A protein surface that mixes oily side chains with charged groups and exposed backbone poses a chemical problem: a binder must cover the nonpolar parts without leaving polar groups cut off from both water and partners. Here that surface, formed largely by loops, belongs to a SpoU tRNA/rRNA methyltransferase from Acidobacteriota, and the binder is a 75-residue helical miniprotein. Nothing was measured; every structure and outcome comes from prediction.

Target sequence: MSDPSRLPVAVLLDNVRSMYNVGAFFRAADGVNLQKLCLCGITAHPPKKAISKTALGAEETVPWEHGWDAVEMAKHLRAEGFQLAAIETNPEATDLFDWQPRFPVCVVFGHEVGGLLPELLALADVHMRIPMRGEKTSLNVATAGGVVLYELLRKYQALQP

Starting binder: MLSEKQKIQAKQQFFRNLIKTGAEKEGLEALKEKVDAFVKKLGLDPSKMDYDGFDKLPPMDQIVKMFDQVDEIIQ

Here is the predicted structure of the unmutated complex.
Amino acid sequence: MSDPSRLPVAVLLDNVRSMYNVGAFFRAADGVNLQKLCLCGITAHPPKKAISKTALGAEETVPWEHGWDAVEMAKHLRAEGFQLAAIETNPEATDLFDWQPRFPVCVVFGHEVGGLLPELLALADVHMRIPMRGEKTSLNVATAGGVVLYELLRKYQALQP
Amino acid sequence: MLSEKQKIQAKQQFFRNLIKTGAEKEGLEALKEKVDAFVKKLGLDPSKMDYDGFDKLPPMDQIVKMFDQVDEIIQ
Repeated sequence: MSDPSRLPVAVLLDNVRSMYNVGAFFRAADGVNLQKLCLCGITAHPPKKAISKTALGAEETVPWEHGWDAVEMAKHLRAEGFQLAAIETNPEATDLFDWQPRFPVCVVFGHEVGGLLPELLALADVHMRIPMRGEKTSLNVATAGGVVLYELLRKYQALQP
Repeated sequence: MLSEKQKIQAKQQFFRNLIKTGAEKEGLEALKEKVDAFVKKLGLDPSKMDYDGFDKLPPMDQIVKMFDQVDEIIQ
């Protein structure tokens, strides 16, 4: 059941190893007033001191849940009506800025080095990339989270009367 | 030979399967055998795993710590 006062966006993190990245996701999620943060696999969850160092209390305001199987969590979210969007670095993926999302949306992020499980990629309705114009081919996963979430906020606000 | 990224992808699949099949319920010694065999299958040295103190951890915390150690061995 979604909360209509929140941005109709969920985030699923699968095997995000850095607790500092998890805390940064909490900060960005609080900033956009996210529907829910789904912490999956070995992704750490509150309470953890390392999470608090970057979340700065956002772990107390952002709804979150943990699940060991990200594929099952993603299937559940899709059954609830969320469009699943995988965030990856594949140059053939849809450019985030050209994407026309269908809300509600769940955006899926994976392991800092290994990325997303193939089964999650296959399950996703769309594959998105953040355009990279410099020497690096990817962003820190939490930085990517901030970019994606605020672009979704911008797109959602543009749809409102 | 698998790249660092490919080994980490394989590791994620391996650990997801461990959890999915309930391997943590089989006891620490069984988990160690499976993880050591996986590390060896990647062409890496399972003796670099440090299982000291694992018997004091809940089974799922054992898996999380093993996951982290395999990442360190790969990287």

The binder meets the target with helices 1 and 3. Each step makes one change to the working design, the best version so far.

The first step puts alanine in place of the binder's Val64, on helix 3. According to the prediction, this variant binds worse than the starting design. Valine touches the target's Ile42 and Trp68, while alanine reaches only Ile42, probably leaving nonpolar surface uncovered. The binder's Gln12 also loses its hydrogen bond to target Asn15. Valine stays.

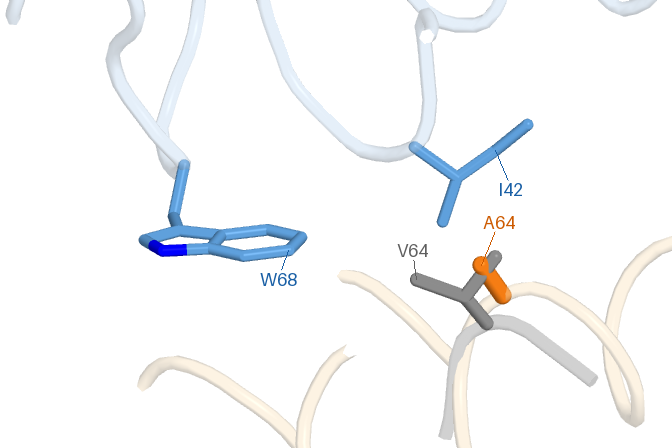
Alanine (orange) in place of Val64 (gray), with the target's Ile42 and Trp68 in blue. In every panel, a dashed line is a polar contact in that particular model; only those that persist from model to model count as bonds in the text.

With valine in place of Phe67, also on helix 3, the binder shows a large loss of predicted affinity. The phenyl ring lies against the target's Asn15, Arg17, Ile42 and His111, a span that valine, touching only Ile42, seems too small to cover. The Gln12 hydrogen bond goes again, and a new contact between binder Glu4 and target Val113 does not compensate. Phenylalanine stays.

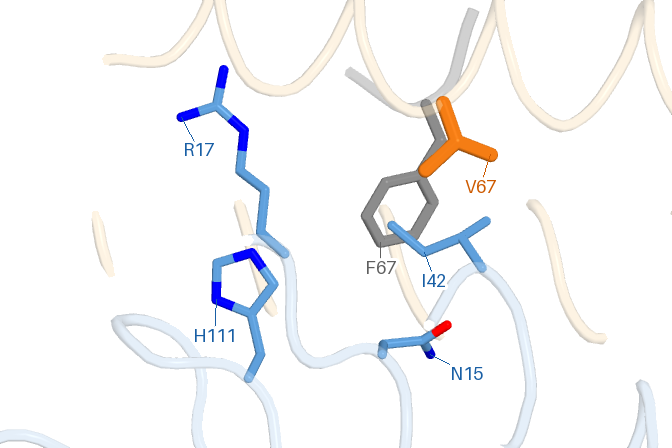
Valine in place of Phe67, with the target's Asn15, Arg17, Ile42 and His111.

Glutamate in place of Asp71, on helix 3, renders the modelled binder stickier toward the target. Either acid forms a salt bridge with the target's Arg17 and a hydrogen bond with its His111, so the extra methylene may simply let the carboxylate reach them more comfortably. The gain comes even though binder Gln12 lets go of target Asn15. Glu71 joins the working design.

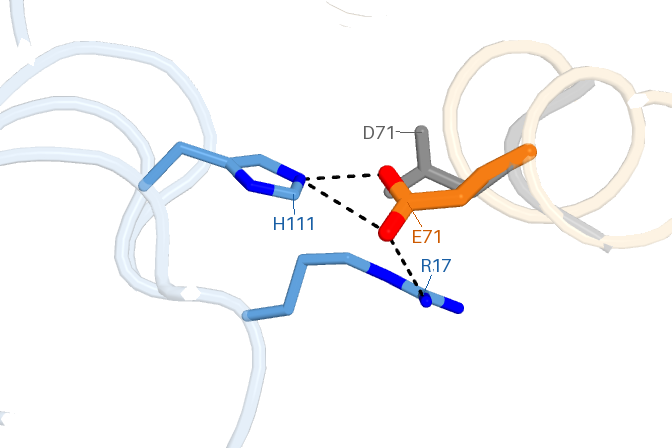
Glutamate in place of Asp71, with the target's Arg17 and His111.

Carrying proline in place of the binder's Val64, the computed complex appears less stable than that of the working design. Proline still touches target Ile42 and Trp68, but it lacks the backbone NH that a helix needs and may distort this one. Contacts shift elsewhere: the target's Arg17, for instance, parts from the binder's Phe67 and pairs with its Glu72. The change is dropped.

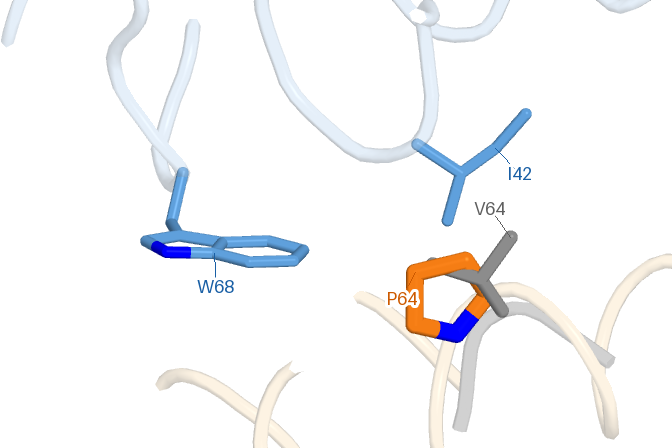
Proline in place of Val64, with the target's Ile42 and Trp68.

The variant with phenylalanine in place of Met60, on helix 3, is predicted to bind far worse. Both side chains meet the target's Trp68, but with phenylalanine present, binder Val64 no longer does. A rigid ring may hold the surfaces apart where flexible methionine can adapt. Methionine is retained.

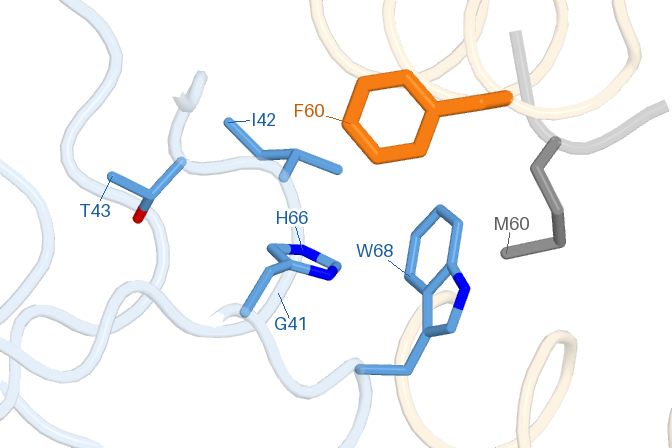
Phenylalanine in place of Met60, with target residues including Ile42, His66 and Trp68.

Compared with the working design, the binder with asparagine in place of Gln12, on helix 1, gains predicted affinity. The shorter amide stays against target His111 but gives up a hydrogen bond to the backbone of target Gly115. Meanwhile the binder's Lys5 reaches target Val113, its Arg16 reaches target Leu117, and its Ile8 leaves target Gly114. Perhaps the smaller residue lets the helix settle more favorably. Asn12 is carried forward.

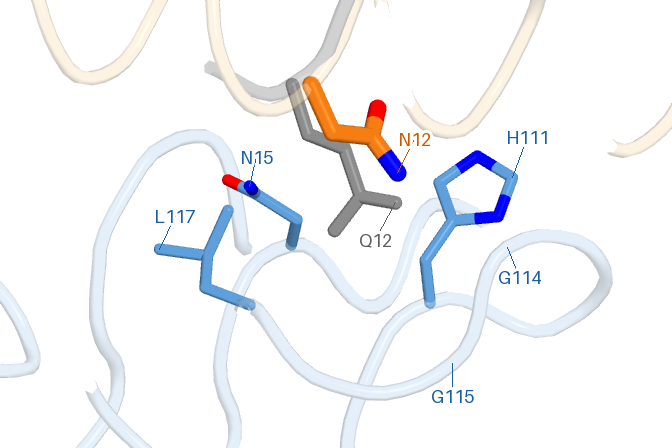
Asparagine in place of Gln12, with target residues including Asn15, His111 and Gly115.

In the model, histidine in place of Arg16, on helix 1, makes the binder hold the target more tightly. Arginine's salt bridges to the target's Asp69 and Glu119 disappear, while contact with target Val71 and Leu117 remains. Exposed salt bridges often contribute little, and a compact ring may cover this nonpolar patch at less cost in flexibility. His16 is adopted.

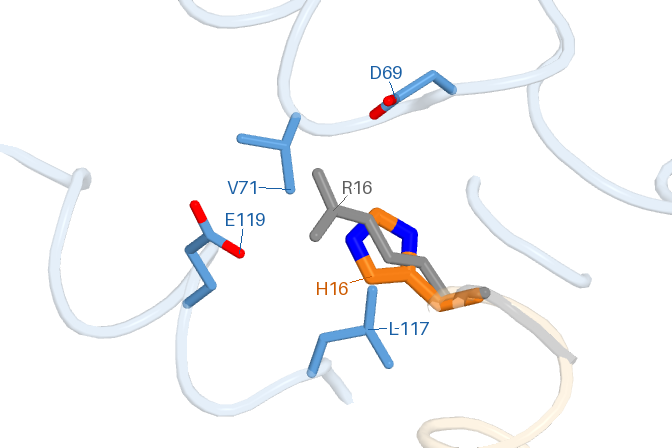
Histidine in place of Arg16, with the target's Asp69, Val71, Leu117 and Glu119.

With proline in place of the binder's Glu71, the predicted complex appears far less stable. The salt bridge to target Arg17 and the hydrogen bond to target His111 vanish, and proline finds no lasting partner. Both the missing acid and strain in the helix could contribute. Glutamate stays.

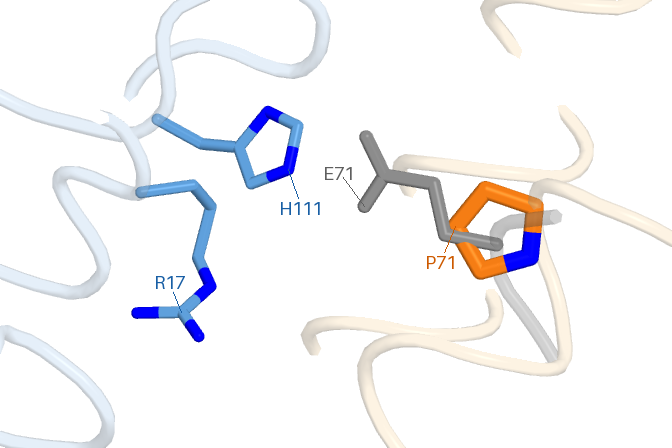
Proline in place of Glu71, with the target's Arg17 and His111.

The next step puts glutamate in place of the binder's Asp68, on helix 3, and predicted binding is about the same. Aspartate forms a salt bridge with target Arg17, whereas glutamate makes no consistent contact. That bridge looks dispensable, possibly because binder Glu71 already engages the arginine. The working design keeps aspartate.

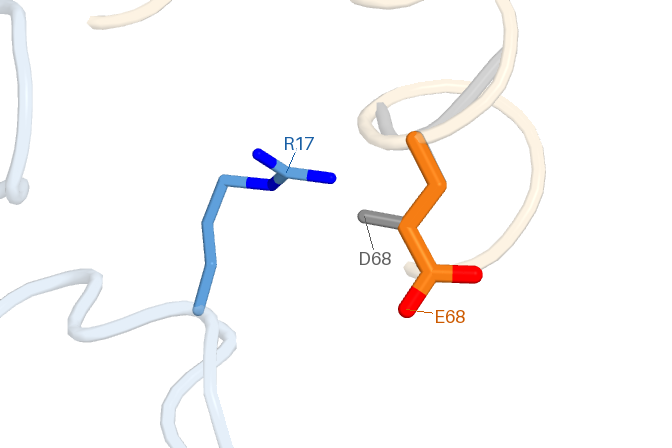
Glutamate in place of Asp68, with the target's Arg17.

The binder carrying tyrosine in place of Gln9, on helix 1, shows a large drop in computed affinity. Glutamine rests against the target's Gly114 and hydrogen-bonds to its backbone; tyrosine touches target Pro118 instead. On helix 3, Glu71 also loses its hold on target Arg17, suggesting that the bulky ring disturbs the fit well beyond its own position. Glutamine stays.

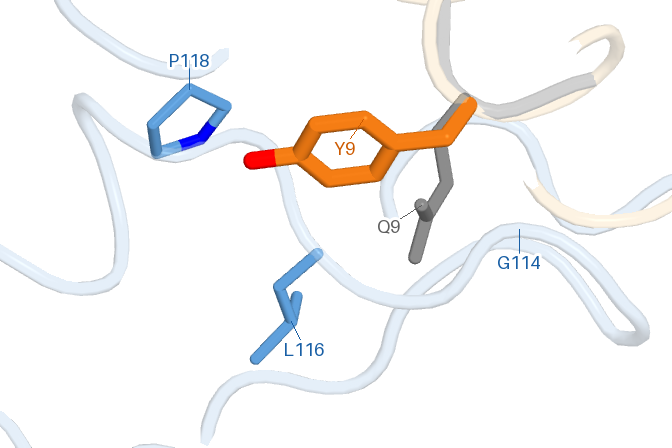
Tyrosine in place of Gln9, with the target's Gly114, Leu116 and Pro118.

Tyrosine in place of Asp68 leaves the modelled binder about as sticky as before. The salt bridge to target Arg17 gives way to a hydrogen bond with that residue's backbone, and binder Phe67 slips off the same arginine. The position again seems tolerant, and the change is not kept.

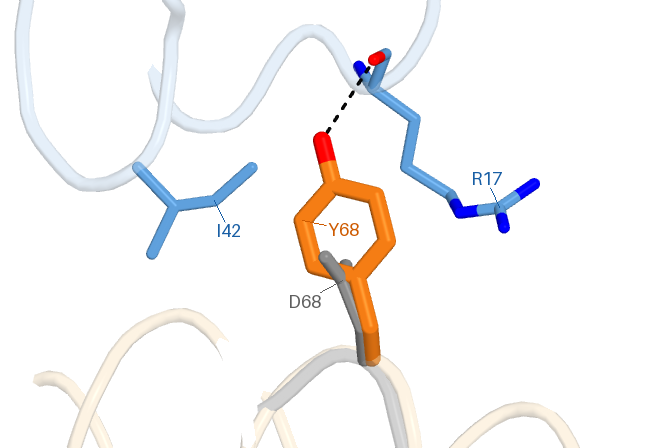
Tyrosine in place of Asp68, with the target's Arg17 and Ile42.

Carrying methionine in place of the binder's Lys5, on helix 1, the complex is predicted to be about as stable as before. Lysine leans on the target's Val113, which methionine only grazes, so this contact probably matters little. Lysine remains.

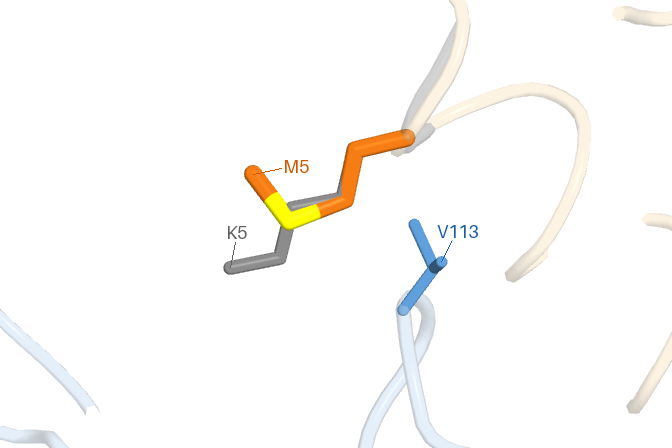
Methionine in place of Lys5, with the target's Val113.

According to the prediction, a binder with phenylalanine in place of His16 binds much as the working design does. The new ring keeps contact with the target's Val71 and Leu117 and adds its Asp69, which also forms a salt bridge with binder Lys20. That either ring serves suggests that shape counts for more here than histidine's polar nitrogens. Histidine is retained.

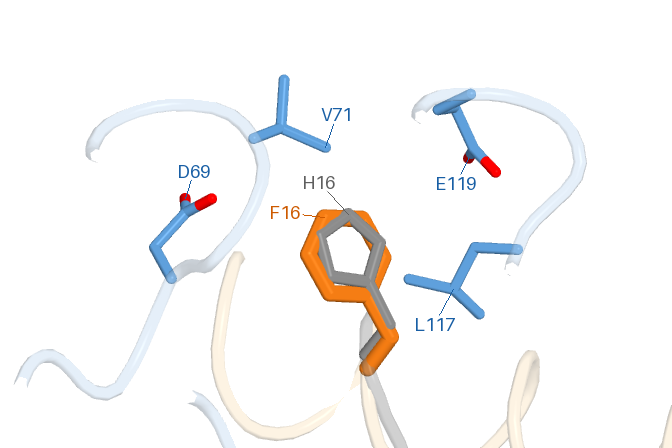
Phenylalanine in place of His16, with the target's Asp69, Val71, Leu117 and Glu119.

With leucine in place of Lys5, the binder shows essentially no change in expected affinity. Leucine sits against target Val113 as lysine does, and the hydrocarbon stem of lysine presumably supplies all the nonpolar surface this spot can use. Lysine stays.

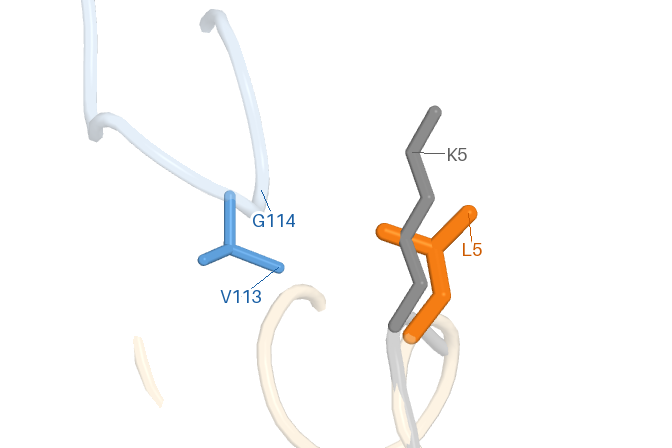
Leucine in place of Lys5, with the target's Val113 and Gly114.

Leucine in place of Phe67 renders the binder far less sticky in the model. Although larger than valine, leucine likewise touches only the target's Ile42, losing its Asn15, Arg17 and His111. Hydrophobicity alone seems insufficient; a flat aromatic face is well suited to lying against such planar polar groups. The change is dropped.

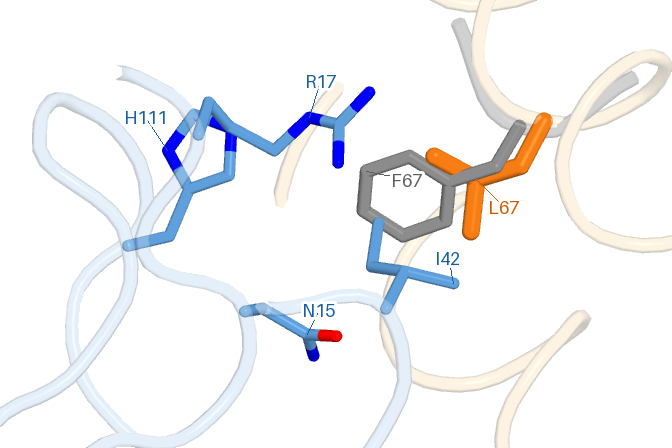
Leucine in place of Phe67, with the target's Asn15, Arg17, Ile42 and His111.

With tyrosine in place of the binder's Ile19, on helix 1, the computed complex appears less stable. Tyrosine keeps isoleucine's contact with target Trp68, touches target Gly41 and hydrogen-bonds to target Asn15, while binder His16 picks up target Asp69. Yet binder Val64 separates from the tryptophan, as it does with phenylalanine at position 60, so crowding may outweigh the additions. Isoleucine stays.

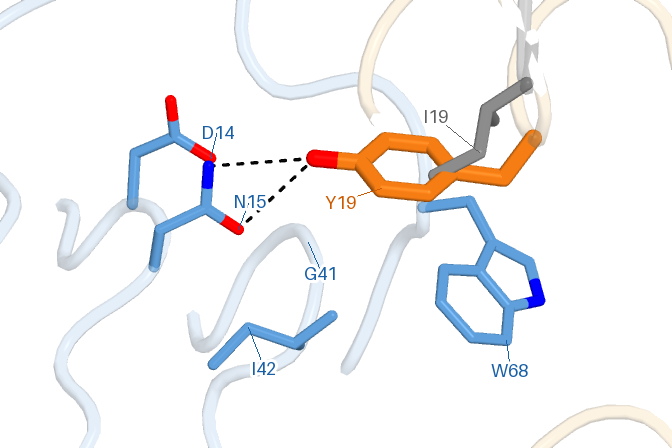
Tyrosine in place of Ile19, with target residues including Asn15, Gly41 and Trp68.

The best design overall has asparagine in place of Gln12, histidine in place of Arg16 and glutamate in place of Asp71. It is predicted to bind far better than the start, and its interface is modelled with confidence.

Final binder: MLSEKQKIQAKNQFFHNLIKTGAEKEGLEALKEKVDAFVKKLGLDPSKMDYDGFDKLPPMDQIVKMFDQVEEIIQ

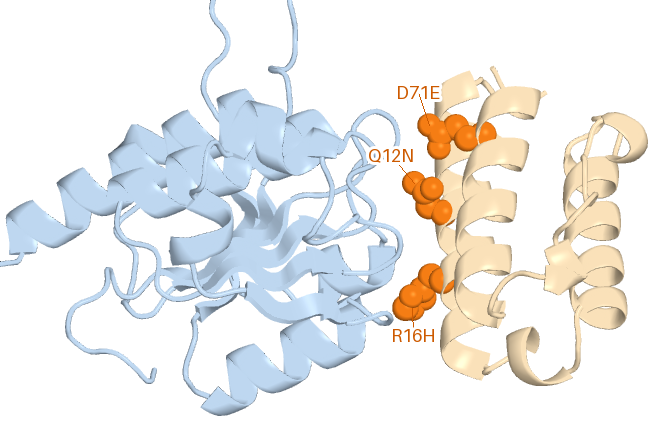
The whole final complex, with the target pale blue, the binder pale orange and the changed side chains as orange spheres.

For this target, the predictions favor a helix 3 with an aromatic ring at position 67, spanning the target's Asn15, Arg17, Ile42 and His111, and an acid at 71, preferably glutamate, to engage the same arginine and histidine. On helix 1 they favor glutamine at 9 for the backbone of target Gly114, the shorter amide at 12, and a ring at 16 over target Val71 and Leu117. Around the target's Trp68, they prefer the moderately sized nonpolar side chains of binder Ile19, Met60 and Val64. Binder positions 5 and 68 tolerate the changes tried. The predictions argue against proline at 64 or 71, smaller side chains at 64 or 67, and bulky rings at 9, 19 or 60, even when those rings bring new contacts.